Q: The target is a bacterial nucleoside 2-deoxyribosyltransferase: MAIVLKPPSALPTSKTLPTIFLAGSIEMGSAIDWQAEIAQELAADDVLLLNPRRDAWDSSWAQTIDNPLFRGQVEWELDGLALADLIIIYFAPQTQSPISLLELGLFAGSGKLLVCCPAGFWRKGNVDIVCARYQIPQVASLEALIAACKRLAKD

The starting minibinder is: SIEDLIDIDLDDPNLTDEEKSQLKTAVYASTNPKSPAQLIKITLEAFEEYYRDLAKSDPKNADKYLKIAKAYKKLRKKALALKAKQ

Predicted structure:
């Protein structure tokens, strides 16, 4: 059975399951909820899914280091990325996802990234060149990404 | 050494720019010493399956898509053999 953790739920201090961080396009809640699709497809698998997407986004948050709610969200994401065995990054079409691009850079050398960047992402060329340079594997579609997650969860 | 890892001519004019880019990126990814063998295996199998599915849905280009799928299969075998030496 899959376990889904979302902020602000505490991250575990040690892992007993394969752990996948679901990074990528959220656009403050306006992008398709591809994280929910992955969680639904993996529901029967023994995996921990770290899902940074809140059920509701409060656009009134001051996005500054002095806002403890915003800082807590960012720190949860950074700690979850560090904890995970696999980081997937989905760059949804017609999104900009600047934080996902930052996360790609921060973890480019980690060896635990899997990227899906279909046509229509505004900086696909940059993503593809970075993945080539840092030898980051990609899959071609969200369907392929879900299938890869299912196989990697049985690890 | 790219030529040693795949059995397809990357200068073939029948390949689109995206098909060439995907193949080159996959070659680079498959040689990453930090990537686990299981991750490389699964992603290369995903590309093989993706192109086999395209061959079914677009019979007009099926011969090309099957050639690409075969290139990903060969890359997977070579890459996993190299990983086993590490």
């Amino acid at each position: 059975m899959a376990i889904v953790l979302k902020p602000p739920s505490a991250l575990p201090t040690s892992k007993t399951l394969p752990t996948i961080f679901l990074a990528g396009s959220i656009e403050m809640g306006s992008a398709i909820d591809w994280q929910a699709e992955i969680a639904q497809e993996l529901a029967a698998d023994d995996v921990l899914l770290l899902n940074p997407r809140r059920d509701a986004w409060d656009s009134s948050w001051a996005q500054t280091i002095d806002n403890p709610l915003f800082r807590g969200q960012v720190e949860w994401e950074l700690d979850g990325l560090a904890l995970a065995d696999l980081i997937i990054i989905y760059f949804a079409p017609q999104t900009q996802s600047p934080i996902s691009l930052l996360e790609l850079g921060l973890f480019a050398g980690s060896g635990k990234l899997l990227v899906c960047c279909p046509a229509g992402f505004w900086r696909k060329g940059n993503v593809d060149i970075v993945c080539a340079r840092y030898q980051i594997p990609q899959v071609a579609s969200l369907e392929a990404l879900i299938a890869a997650c299912k196989r990697l969860a049985k690890d | 050494s790219i030529e040693d890892l795949i059995d397809i001519d990357l200068d073939d004019p029948n390949l689109t720019d995206e098909e060439k880019s995907q193949l080159k990126t996959a070659v680079y990814a498959s040689t990453n010493p930090k990537s686990p063998a299981q991750l490389i295996k699964i992603t290369l199998e995903a590309f093989e399956e993706y192109y086999r599915d395209l061959a079914k849905s677009d019979p007009k280009n099926a011969d090309k898509y099957l050639k690409i799928a075969k290139a990903y299969k060969k890359l997977r075998k070579k890459a996993l053999a190299l990983k086993a030496k590490q």

A: Every structure and binding outcome here is predicted rather than measured.

Q: Up, down or flat: where does the binder edit A46→Y send predicted binding?

A: Down. In helix 2, A46 only grazes the target's V139. With tyrosine, the binder takes a different pose, with Y46 against target residues Q96, P98 and W122. The ring may not fit the original arrangement. The starting design remains the incumbent.

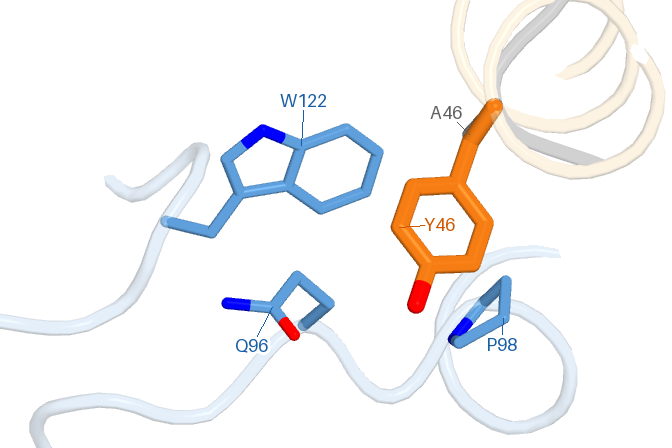
A46→Y beside target Q96, P98 and W122, with the old binder laid onto the new pose, the old side chain gray, the new one orange and target residues blue. Throughout, dashed lines are the polar contacts of just the one model drawn; the text follows the consensus of the predictions, so the two can differ.

Q: If we make A29→K, do we lose affinity?

A: Yes, predicted affinity falls sharply. A29, in helix 1, rests against target P137, whereas the variant has no reliable placement. A long, charged side chain probably cannot fit where a methyl group sits.

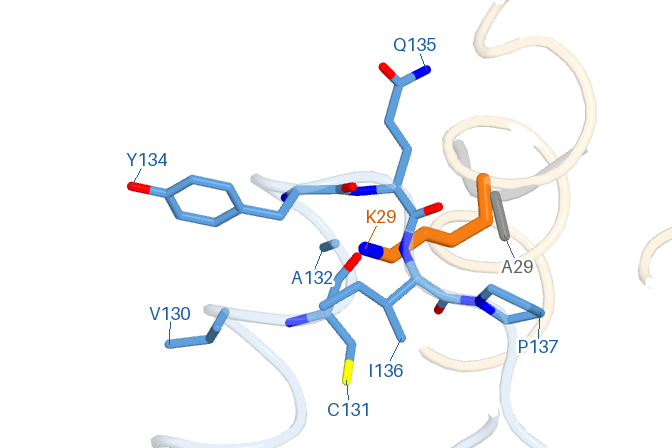
A29→K laid onto the earlier pose, near target Q135, I136 and P137.

Q: Is S35→L predicted to improve on the incumbent?

A: Yes, by a wide margin. The loop serine only skims target G111, Q135 and P137, while leucine packs against G111 and P137. Covering that surface with a nonpolar side chain plausibly outweighs a lost contact between binder L39 and target L114. The edit is carried forward.

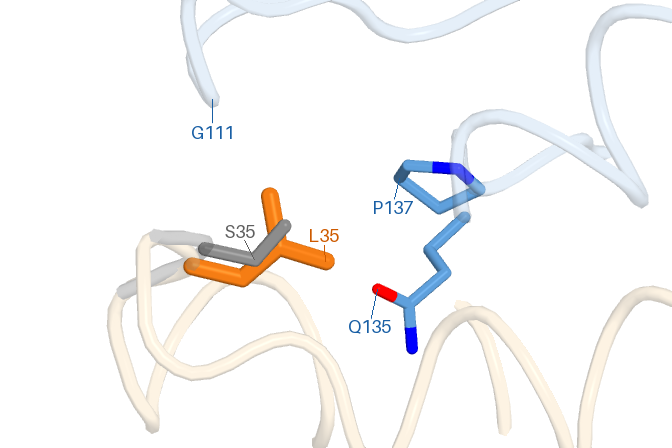
S35→L with target G111, Q135 and P137.

Q: Claim: T43→V makes a better binder than the incumbent. Agree or disagree?

A: Disagree; predicted binding is about equal. In helix 2, threonine touches target P137 and V139, and valine keeps only P137. Binder Q38 gains a hydrogen bond to target D155, while binder F47 loses target A140. The two side chains are similar in shape, and the hydroxyl seems dispensable. T43 stays.

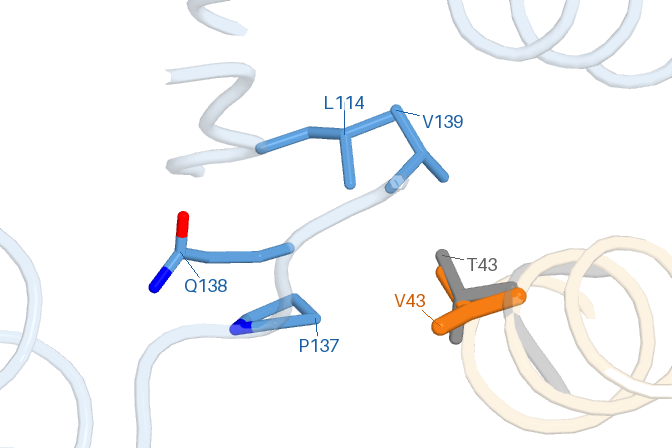
T43→V among target L114, P137, Q138 and V139.

Q: Is N32→L enhancing, neutral or detrimental for modelled affinity?

A: Strongly detrimental. The loop asparagine lies against target Q135 and hydrogen-bonds to its backbone. Leucine's side chain cannot make that bond, which may be why no dependable pose emerges.

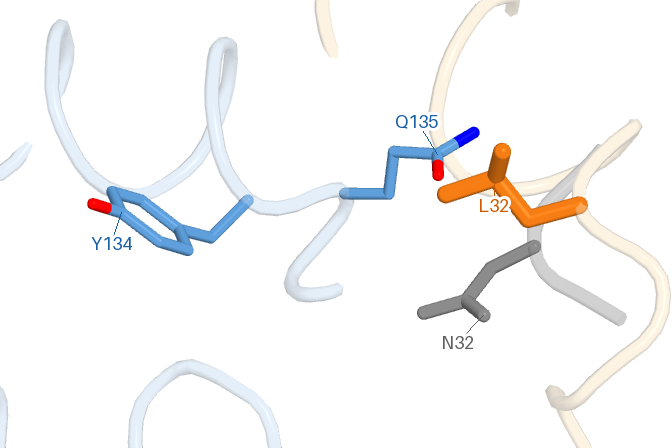
N32→L overlaid on the earlier pose, beside target Y134 and Q135.

Q: Does T25→P leave binding unchanged?

A: No, predicted binding drops steeply. T25 meets target C131, but the proline variant cannot be placed with confidence. Proline lacks the backbone NH that a helix uses for hydrogen bonding, so it may distort helix 1.

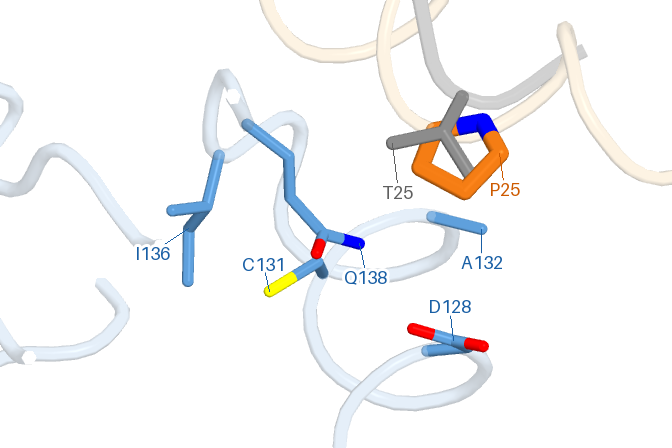
T25→P superimposed on the earlier pose, near target C131, A132 and I136.

Q: Does A79→Y move predicted binding up or down, or leave it flat?

A: Far down, with no trustworthy pose. A79, in helix 3, has no consistent contact with the target, so the contacts do not explain this. The larger residue might disturb the binder's own fold.

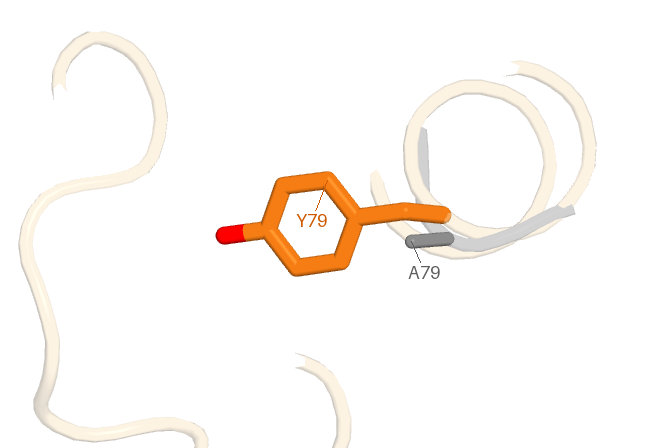
A79→Y laid onto the earlier pose, with no target residue near enough to draw.

Q: Do we lose affinity with L39→V?

A: Yes, computed affinity falls. From helix 2, leucine reaches target P137 and L152, which valine only brushes. The shorter side chain seems to underfill this nonpolar patch, and new contacts between binder Q38 and target D155 apparently do not compensate.

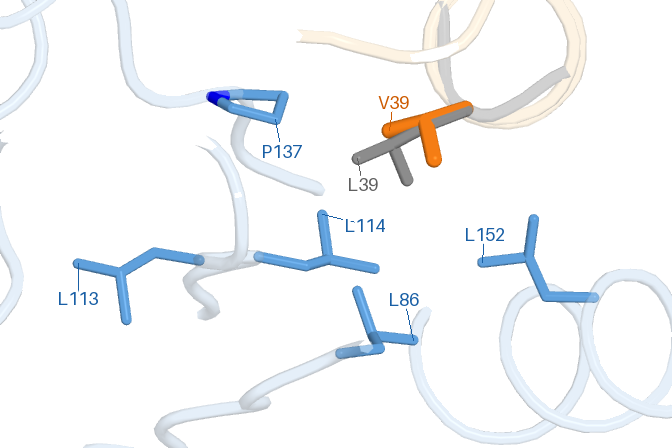
L39→V facing target L86, L114, P137 and L152.

Q: Is F47→E expected to be an improvement on the incumbent?

A: Yes, an improvement. This helix 2 phenylalanine lies on target Q138, V139 and A140. Glutamate keeps V139 and hydrogen-bonds to the A140 backbone, suggesting that the spot suits a polar acceptor. Nearby packing shifts too: binder L39 trades target P137 and L152 for K112, and binder L35 loses target G111. The incumbent now carries L35 and E47.

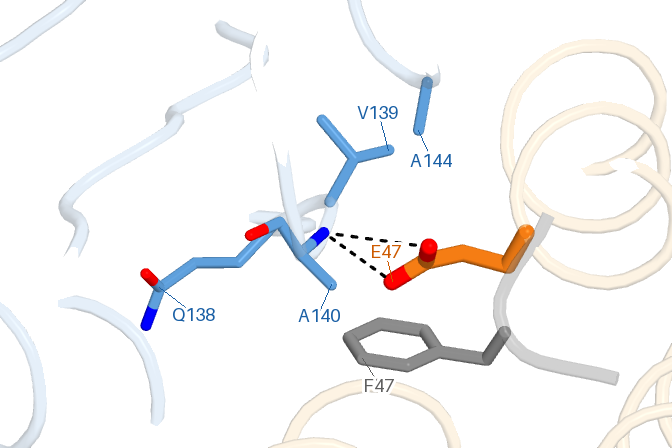
F47→E alongside target Q138, V139, A140 and A144.

Q: Claim: N32→R/I42→L binds better than the incumbent. Agree or disagree?

A: Disagree; it is predicted to bind far worse. In the incumbent, loop residue N32 bonds to the backbone of target Q135, and I42 in helix 2 leans on target R151 and L152. The variant has no convincing pose. The earlier N32 round makes that edit suspect, but this round cannot separate the two.

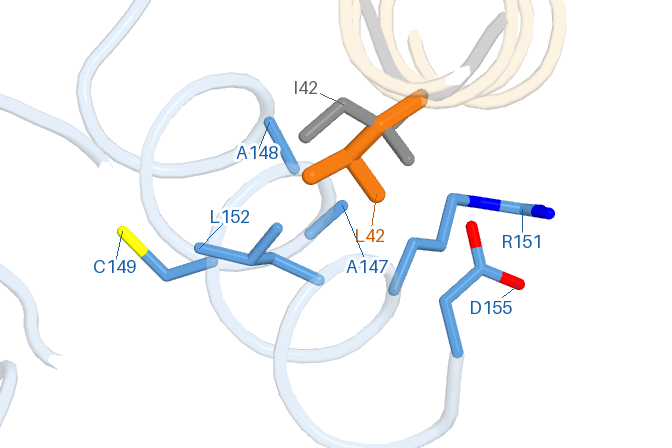
I42→L overlaid on the earlier pose, near target A148, R151 and L152.

Q: How would you classify I42→R/T43→I: enhancing, neutral or detrimental?

A: Severely detrimental to predicted affinity. In helix 2, R42 still meets target R151 and L152 and adds a salt bridge to D155, but it brings its positive charge close to R151. Isoleucine at binder position 43 adds target P137 to threonine's contact with L114. Elsewhere, binder T25 shifts from target C131 to Q138. Charge repulsion is a plausible cause, though neither edit is tested alone.

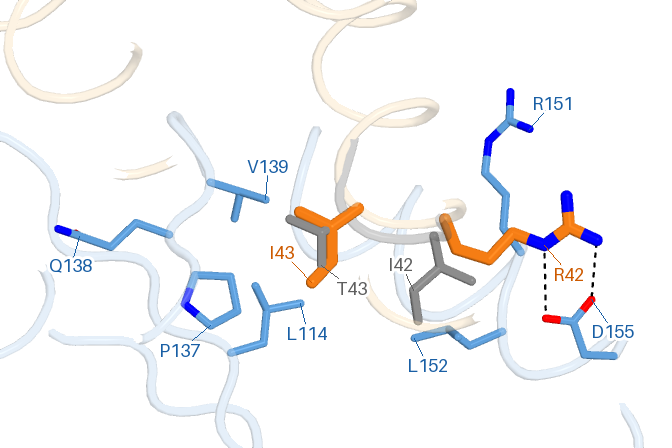
I42→R/T43→I with target L114, P137, R151, L152 and D155.

Q: Does binding stay the same with N32→D?

A: No, modelled binding goes far down. Aspartate still touches target Q135 but loses the backbone hydrogen bond, and binder Y28 and T31 lose their bonds to Q135 too. Aspartate has asparagine's shape without its NH2 donor, so that donor probably anchors the network.

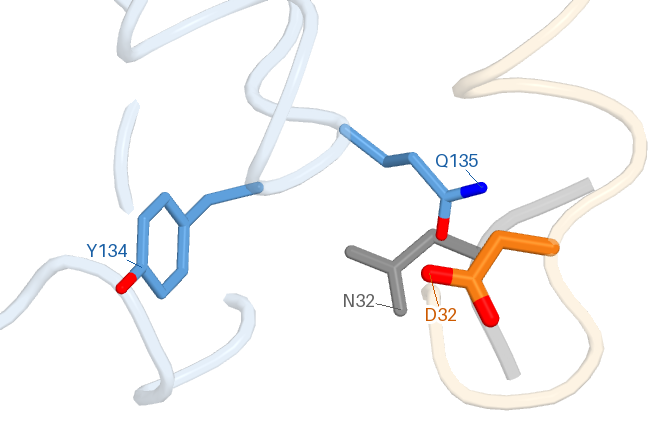
N32→D next to target Y134 and Q135.

Q: Up, down or flat for T25→N/T43→F?

A: Predicted binding goes up. In helix 1, N25 keeps threonine's contact with target C131 and adds hydrogen bonds to the backbones of A132 and I136. In helix 2, F43 covers target P137 as well as L114, where threonine reaches only L114. Binder L35 also regains target G111. Either edit could account for the gain, and both join the incumbent.

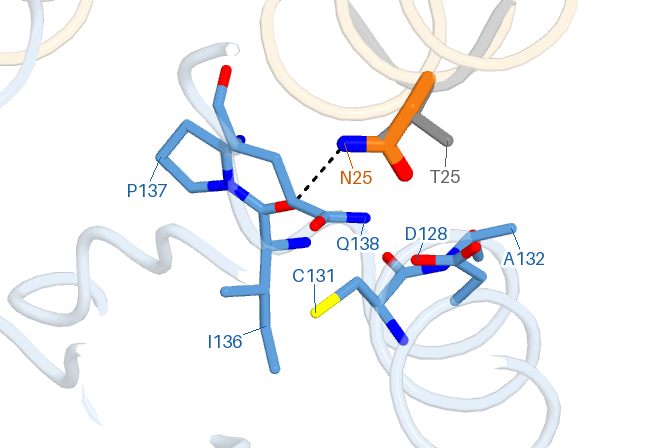
T25→N among target C131, A132, I136 and Q138.

Q: If we make N32→L on this incumbent, do we lose affinity?

A: Yes, predicted affinity falls heavily. Leucine rests on target Q135 without bonding to its backbone, and the bonds from binder Y28 and T31 to Q135 disappear, as they do with aspartate. Packing alone appears insufficient at this loop position.

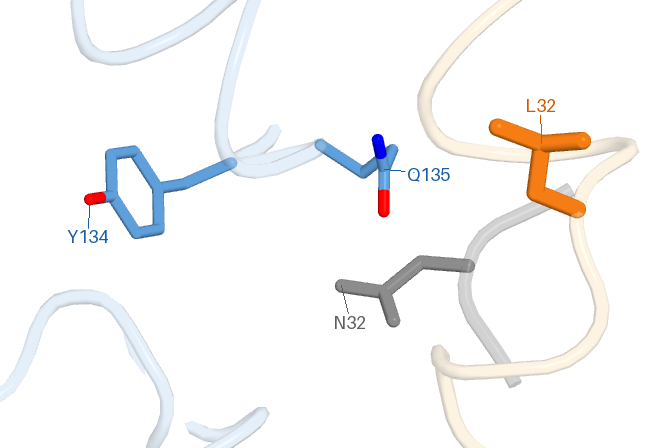
N32→L beside target Y134 and Q135.

Q: Is N25→V predicted to improve on the incumbent?

A: No, it is a step backward. Valine touches target C131, A132 and Q138 but gives up both backbone hydrogen bonds, while binder Q22 gains a bond to target Q138. This suggests that asparagine's bonds are worth more here than extra packing, and N25 stays.

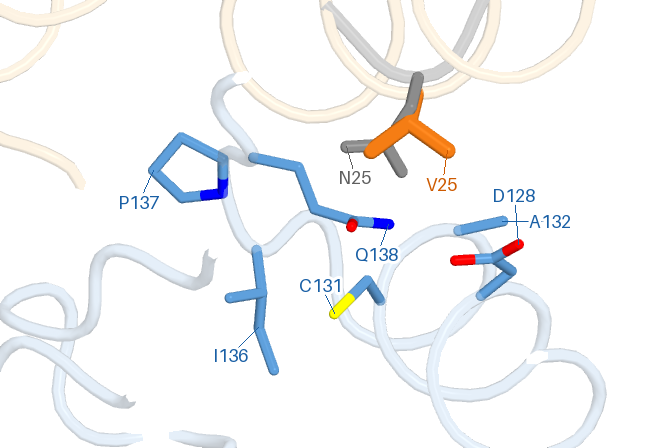
N25→V near target C131, A132, I136 and Q138.

Q: Which design ranks best overall?

A: The one carrying T25→N/S35→L/T43→F/F47→E, which has a confidently modelled interface and is predicted to bind far better than the start: SIEDLIDIDLDDPNLTDEEKSQLKNAVYASTNPKLPAQLIKIFLEAEEEYYRDLAKSDPKNADKYLKIAKAYKKLRKKALALKAKQ

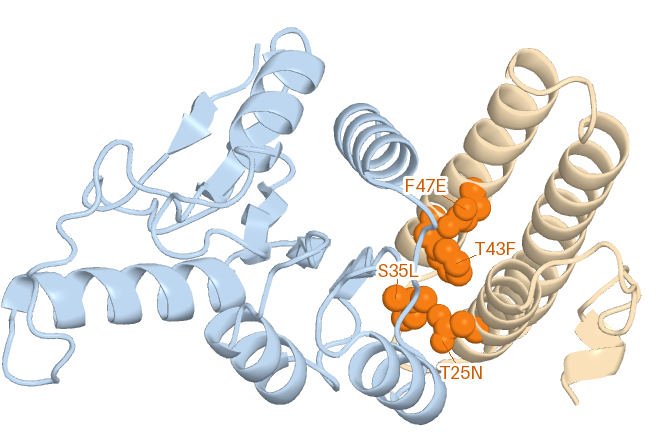
The whole complex, with the target pale blue, the binder pale orange and the side chains that differ from the start as orange spheres.

Q: What does this target want from a binder?

A: The predictions favor polar side chains that bond to the target's backbone: binder N25 to A132 and I136, binder E47 to A140, and binder N32 to Q135, where every replacement tried fares far worse. They also favor nonpolar side chains with enough reach, namely leucine at binder position 35, against target G111 and P137, and leucine over valine at 39. Binder F43 covers target L114 and P137, and binder I42 meets target R151 and L152, though neither contribution is isolated. In the best model, binder E45 and E49 form salt bridges with R151.

The predictions argue against proline at binder position 25, large replacements for the alanines at 29, 46 and 79 and, less certainly, a positive charge beside target R151.